# Side-chain variants of a minibinder against MutT

The target is the 8-oxo-dGTP pyrophosphatase MutT from Rhodobacterales, a member of the NUDIX hydrolase family. The binding site is a stretch of β-strands that offers both hydrophobic side chains and backbone hydrogen-bonding groups, bordered by the N-terminus, loops and helices. The 71-residue binder faces it with two helices.

Target sequence: MKSQVAALCWRMREDRPEILLVTSRDTGRWVIPKGWPIKGKSDPHAALQEAWEEAGVKGEVCADCVGFYAYDKRLKDGSTRPVVVSVFPVAVRKVVDDFPERRQRRRDWVSPEEAARRVDEPELQALLAAFHPPSRATGPDDRT

Starting binder sequence: FLTEYDIANLRTVWRAYKRGVDEDEAEEIIRRRLGQLARKEARRRGLRSEADIERIAQEGLEEIYRRFRNE

Folding the sequences together gives this model.
Amino acid sequence: MKSQVAALCWRMREDRPEILLVTSRDTGRWVIPKGWPIKGKSDPHAALQEAWEEAGVKGEVCADCVGFYAYDKRLKDGSTRPVVVSVFPVAVRKVVDDFPERRQRRRDWVSPEEAARRVDEPELQALLAAFHPPSRATGPDDRT
Amino acid sequence: FLTEYDIANLRTVWRAYKRGVDEDEAEEIIRRRLGQLARKEARRRGLRSEADIERIAQEGLEEIYRRFRNE
């Protein structure tokens, strides 16, 4: 079975990073946009596509995976199985209100610390709590 | 060269493998991440050849198997 991809959508506000969370269609729990790989797209670009579909995000995805988390996916027959999710940062340029899943998803911009508190998966909590914007745009050693 | 964070993060993939993730997919994910980390470490050591990067990545892989085999 293939692994999934996810978008860690971030922006800067008042010199602090914020992370965009969405609600899961099935449970209403807070998650980051995620989905299966797309034939013909790289994994980072598949994650960016999911960010558009689930959260209305337009932006630029970083090709460097920042980490992984796993969750138990419920299958149609009622059983569950583990799925590994590769996480790619997306620098959000714009959030659009009229997006494909707008009637199924709520969105909220939160601090990395609050994002970690809201999600259920322990590895995702750690990823979100440790999040720093990719340094490529700011150069080495300017802050961190 | 692997930090505690890197180890814990790769352990997530290892644990998913043991629970039924496709074995080939899990290995690909681990190797890809180790390659990324090995390039960063090679840069810090002043090494640039692909052979050096692969050697460092292999060191990481052996450490991962050593640690996770005992868990």

All structures and effects on binding described here are computed rather than measured, and may be mistaken. Each design is made from the best design so far and compared with it, and a change is carried forward only where stated.

## 1. Thr12Arg

Thr12, in the binder's first helix, rests against target Tyr69 and Glu123. Replacing it with arginine gives a poorer predicted binder than the starting design. The calculation finds no reliable binding arrangement, which suggests that the long, charged side chain fits badly here despite the nearby glutamate.

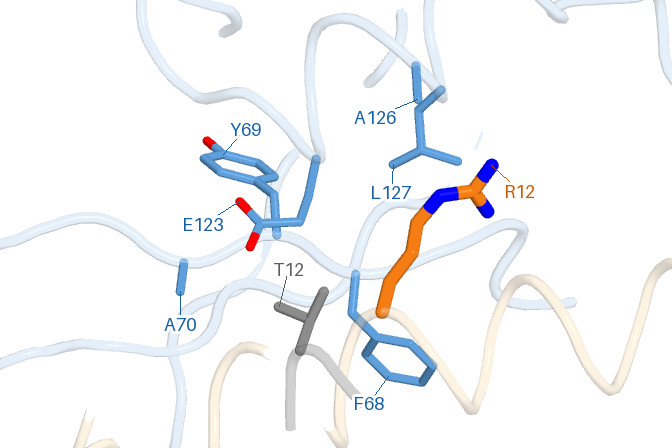
Thr12Arg beside target Phe68, Tyr69 and Glu123, with the old side chain in gray, the new one in orange and target residues in blue. Dashes in these pictures mark polar contacts in a single prediction; the text counts only contacts that most of the models share.

## 2. Asn9Ser

Binder Asn9, in the first helix, touches target Gly67 and hydrogen-bonds to the backbone of Phe68. The change to serine is predicted to be harmless. Ser9 contacts Phe68 without the hydrogen bond, so that bond appears to contribute little.

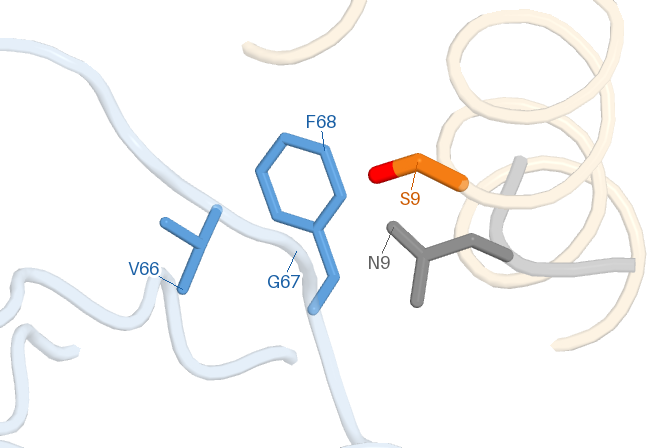
Asn9Ser with target Val66, Gly67 and Phe68.

## 3. Val13Leu

Leucine replaces Val13, a first-helix residue that lies against target Phe68. This design is inferior by the score and cannot be placed on the target with confidence. Both side chains are hydrophobic, so the likely difficulty is leucine's greater length or different branching.

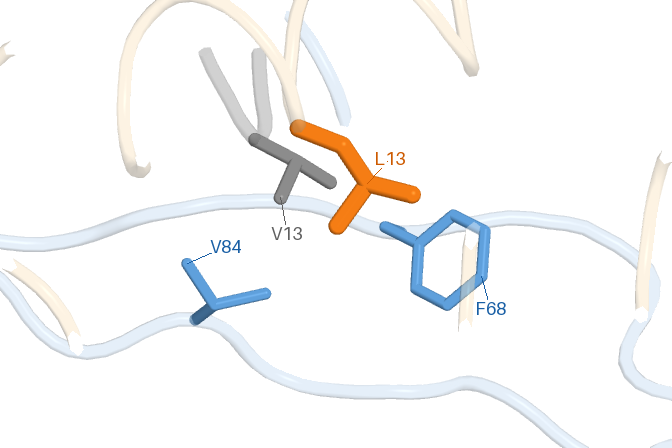
Val13Leu with target Phe68 and Val84.

## 4. Leu10Val

Leu10 of the first helix, which only grazes target Phe68, is shortened to valine. The score is essentially unchanged. Val10 makes no persistent contact, while binder Thr12 gains one with Phe68. Position 10 seems peripheral to the interface.

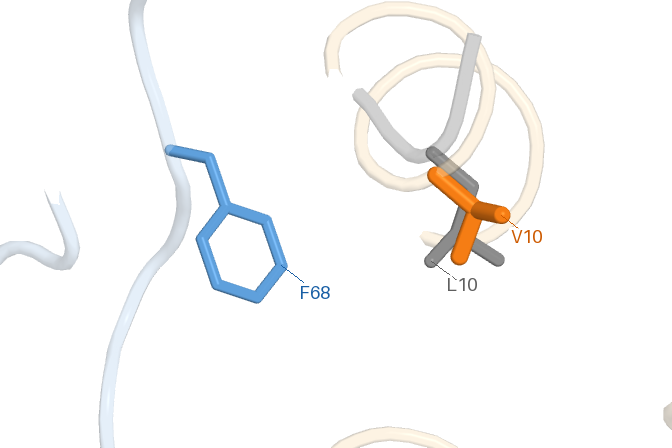
Leu10Val with target Phe68.

## 5. Tyr5Ser

Tyr5, early in the first helix, hydrogen-bonds to the backbone of target Val66. Serine in its place is neither favored nor disfavored by the calculation. The short side chain has no lasting contact with the target, implying that the tyrosine's bond is dispensable in this background.

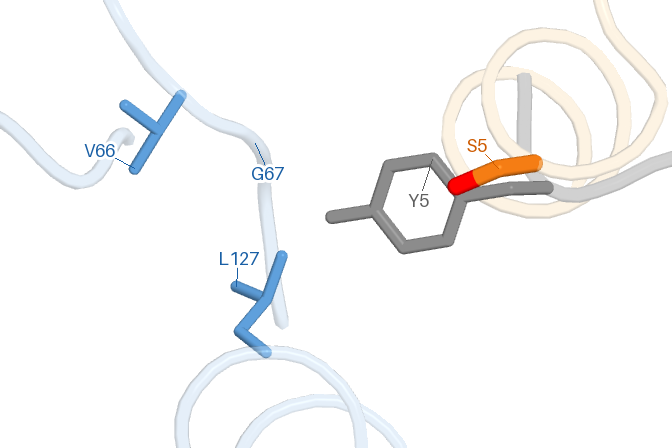
Tyr5Ser with target Val66, Gly67 and Leu127.

## 6. Asn9Val

Valine replaces binder Asn9, which meets target Gly67 and the Phe68 backbone. The change is predicted to be harmful, and no dependable complex emerges. Loss of the hydrogen bond is an insufficient explanation, since serine also loses it. More probably, a nonpolar, β-branched side chain sits poorly against this stretch of target backbone.

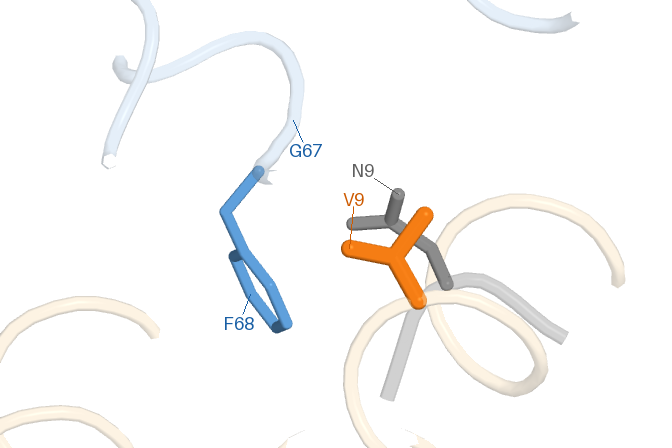
Asn9Val with target Gly67 and Phe68.

## 7. Ile29Leu

Ile29, in the binder's second helix, contacts target Phe68 and Val84. Its isomer leucine yields a far better predicted binder, which becomes the best design so far.

Leu29 keeps both contacts and also reaches target Ser3. Elsewhere, binder Tyr5, Thr12 and Gln36 gain contacts with target Leu127, Phe68 and Asp64, respectively. Moving the branch one carbon outward probably suits this hydrophobic patch and lets both helices settle against the target. Leucine's greater helix propensity may also help.

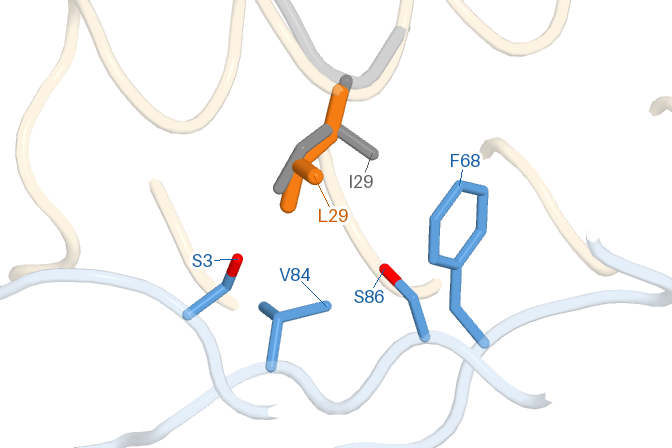
Ile29Leu with target Ser3, Phe68, Val84 and Ser86.

## 8. Glu25Tyr

Glu25 of the second helix lies against target Lys2 and Ser3, hydrogen-bonding to both the backbone and side chain of the serine. Tyrosine here is strongly disfavored by the calculation. Tyr25 touches target Met1, Lys2 and Ser3 and keeps the backbone bond, but the side-chain bond disappears and binder Tyr5 loses contact with target Leu127. A bulky ring beside the target's N-terminus may shift the binder.

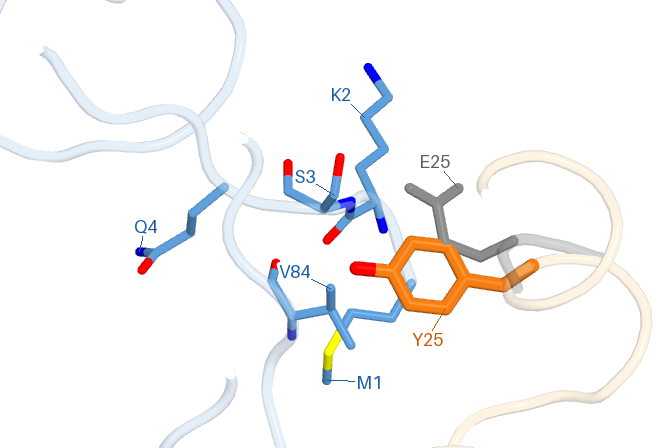
Glu25Tyr with target Met1, Lys2, Ser3, Gln4 and Val84.

## 9. Thr12Trp

Binder Thr12, which now contacts target Phe68, Tyr69 and Glu123, is changed to tryptophan. The design is far inferior by the score, and its placement on the target is uncertain. Together with the arginine result, this points to limited room at position 12.

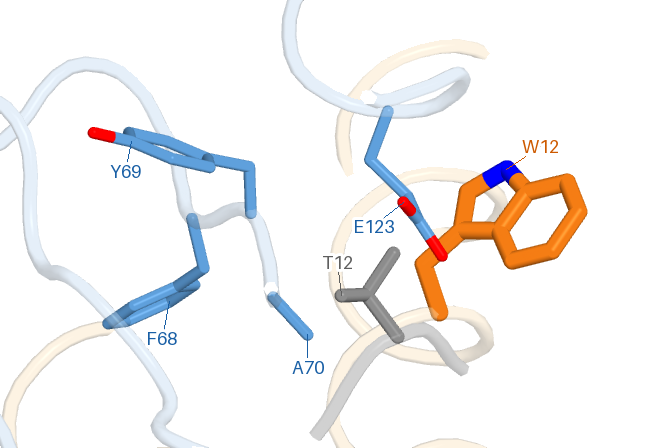
Thr12Trp with target Phe68, Tyr69, Ala70 and Glu123.

## 10. Gln36Tyr

Gln36, in the second helix, rests on target Asp64. Substituting tyrosine produces a much poorer predicted binder. Tyr36 retains the contact and adds a hydrogen bond to Asp64, so the contacts do not explain the loss.

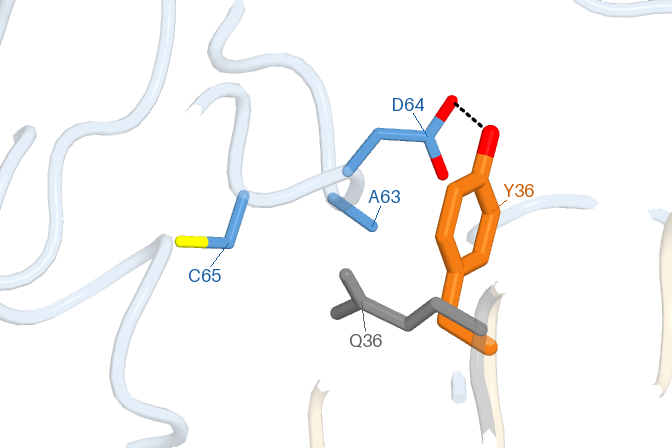
Gln36Tyr with target Ala63, Asp64 and Cys65.

## 11. Glu25Val

Valine replaces binder Glu25, which touches target Lys2 and hydrogen-bonds to Ser3. The change is predicted to be helpful and is carried forward with Ile29Leu.

Val25 only brushes target Met1, Lys2 and Ser3, while Asp22 in the binder's loop gains a hydrogen bond to the Met1 backbone. A compact side chain may leave the target's N-terminus room to approach that loop, an interpretation that also fits the penalty for tyrosine.

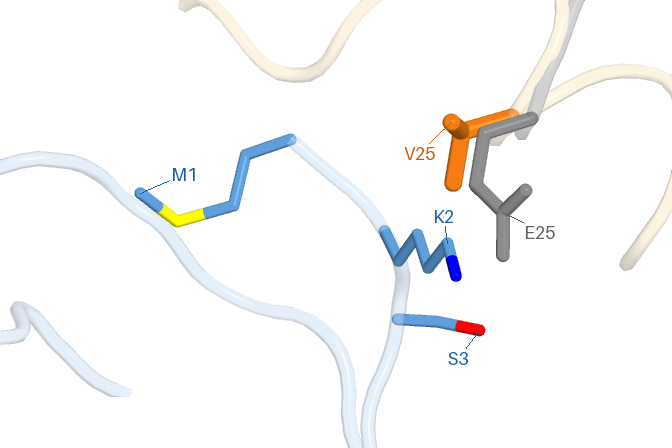
Glu25Val with target Met1, Lys2 and Ser3.

## 12. Trp14Asp

Trp14, a first-helix residue with no persistent target contact, becomes aspartate. The design scores about level with the best design so far. Asp14 also stays clear of the target, which probably explains the tolerance. Binder Asn9 gains a hydrogen bond to the target's Phe68 backbone and binder Arg15 a salt bridge to Glu123, while binder Tyr5 loses its hold on Val66 and Leu127.

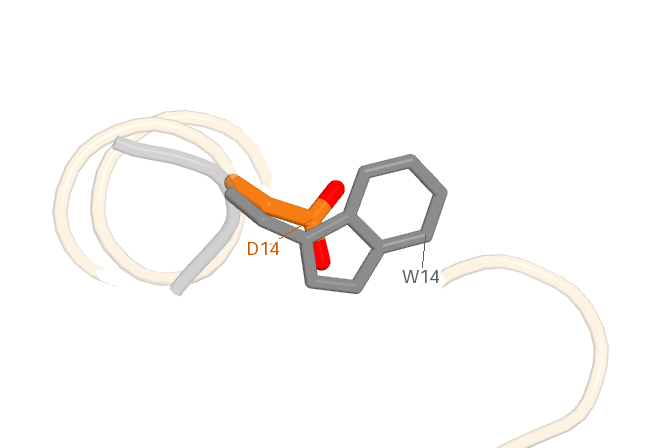
Trp14Asp, with no target residue near enough to be drawn.

## 13. Arg33Tyr

Arg33 of the second helix hydrogen-bonds to the backbone of target Cys65 and Val66 and lies against Phe68. The design with tyrosine here is superior by the score and becomes the best design so far.

Tyr33 keeps the Phe68 contact but gives up those hydrogen bonds. Binder Asn9 now bonds to the backbone of target Val66 and Phe68, and binder Lys40 forms a salt bridge with target Asp64. An aromatic ring plausibly complements Phe68 better than a flexible, charged chain does, although the contacts gained elsewhere may also contribute.

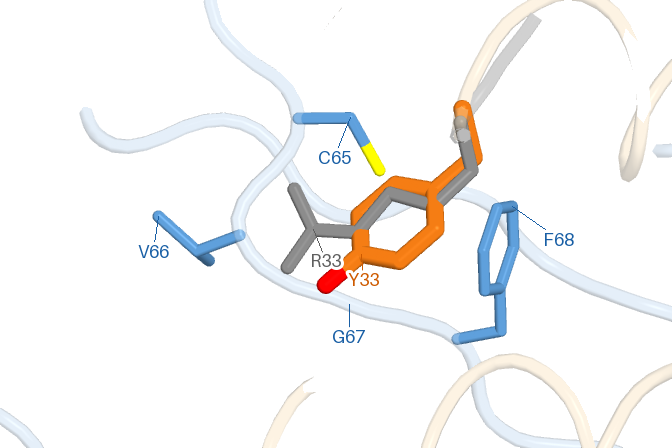
Arg33Tyr with target Cys65, Val66, Gly67 and Phe68.

## 14. Asn9Ser

Serine is tried at binder position 9 in the new background, where asparagine touches target Gly67 and Phe68 and bonds to the Val66 and Phe68 backbone. The change is again predicted to be harmless. Ser9 only skims these residues, while binder Arg19 gains a salt bridge to target Asp72 and binder Tyr33 a contact with Cys65. Either the lost bonds are worth little or these gains offset them.

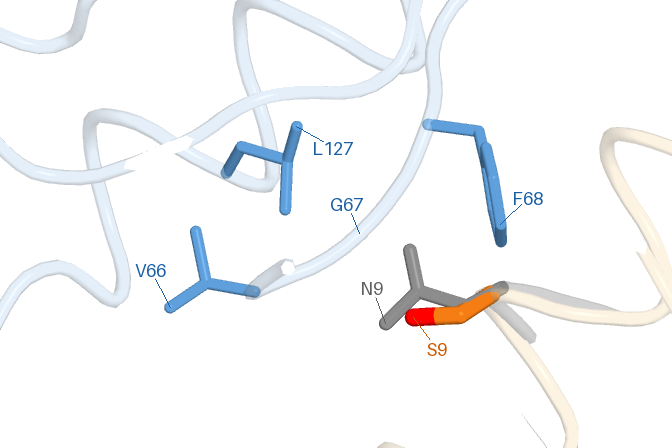
Asn9Ser with target Val66, Gly67, Phe68 and Leu127.

## 15. Arg19Phe

Arg19, at the end of the first helix, makes only glancing contact with target Pro82. Phenylalanine gives a comparable predicted binder. Its ring touches Pro82 just as lightly, suggesting that neither charge nor aromatic surface matters much at this edge.

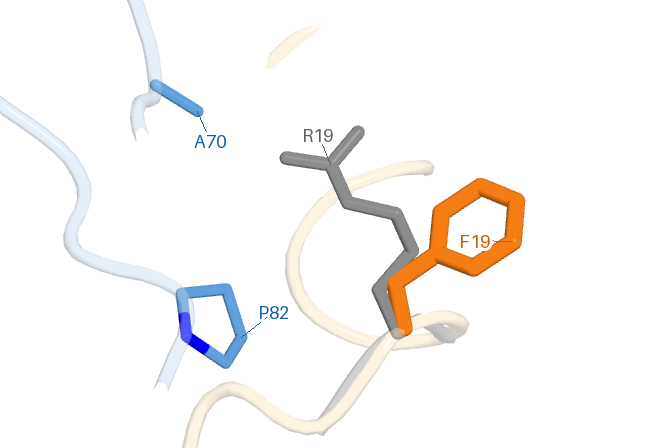
Arg19Phe with target Ala70 and Pro82.

## 16. Thr12Val

Binder Thr12, set against target Phe68, Tyr69 and Glu123, is changed to valine. The calculation shows no clear preference. Val12 keeps the same contacts, and binder Arg19 gains a salt bridge to target Asp72. Valine resembles threonine in shape but lacks the hydroxyl, so size appears to govern this position, consistent with the arginine and tryptophan results.

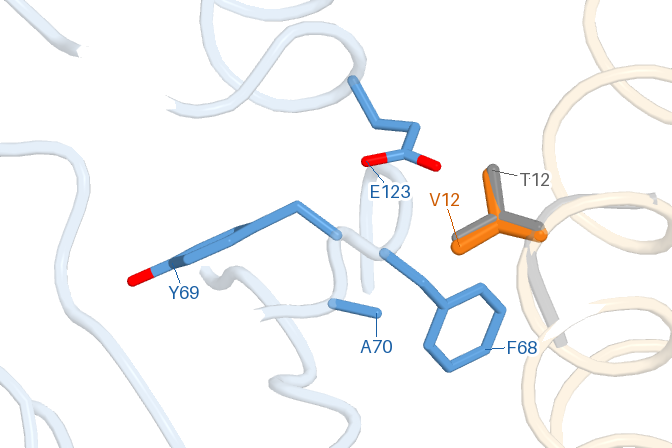
Thr12Val with target Phe68, Tyr69, Ala70 and Glu123.

## 17. Asn9Gln

Binder Asn9, hydrogen-bonded to the backbone of target Val66 and Phe68, is lengthened to glutamine. The predicted effect is neutral. Gln9 touches Gly67 and Phe68 and retains only the bond to Phe68. Binder Arg19 gains contacts with target Asp72 and Pro82, and binder Tyr33 with Cys65. Position 9 seems to accept polar side chains of several lengths.

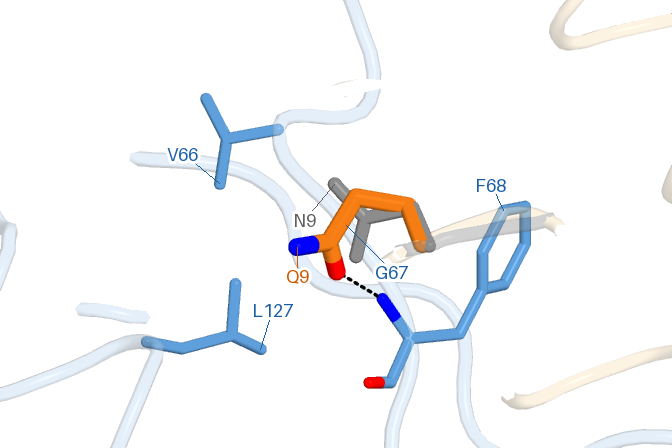
Asn9Gln with target Val66, Gly67, Phe68 and Leu127.

## The best design and what the predictions favor

The best design overall is design 13, which combines Ile29Leu, Glu25Val and Arg33Tyr. It is a far better predicted binder than the starting design, and its interface is modelled with confidence.

Final binder sequence: FLTEYDIANLRTVWRAYKRGVDEDVAEELIRRYLGQLARKEARRRGLRSEADIERIAQEGLEEIYRRFRNE

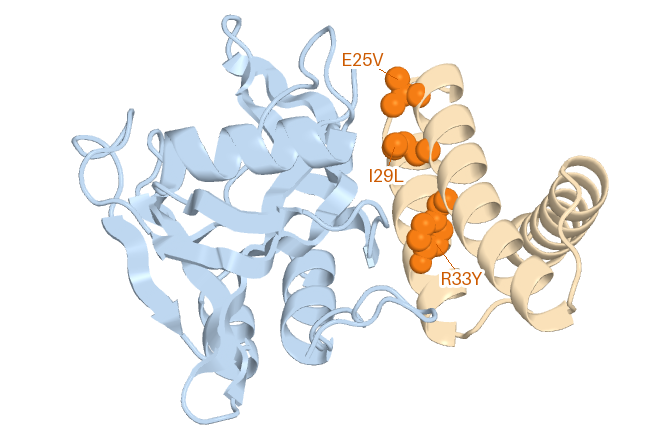
The whole final complex, with the target in pale blue, the binder in pale orange and the side chains that differ from the start as orange spheres.

The predictions favor a closely fitted hydrophobic cluster around target Phe68, supplied by binder positions 12, 13, 29 and 33. Leucine at 29, which also reaches target Ser3 and Val84, gives the largest gain, and tyrosine is preferred to arginine at 33. The first helix is best served by compact residues: threonine or valine at 12, and valine at 13.

Around this cluster, the calculation favors valine at 25 beside the target's N-terminus, a polar residue at 9 against the strand backbone, and glutamine over tyrosine at 36. Binder Arg32 and Lys40 form modelled salt bridges with target Asp43 and Asp64, although neither position is varied. Positions 5, 10, 14 and 19 each tolerate the one replacement examined.

The predictions argue against large side chains at 12, leucine at 13, valine at 9 and tyrosine at 25 or 36. On this surface, they appear to reward a matching shape more consistently than an added hydrogen bond.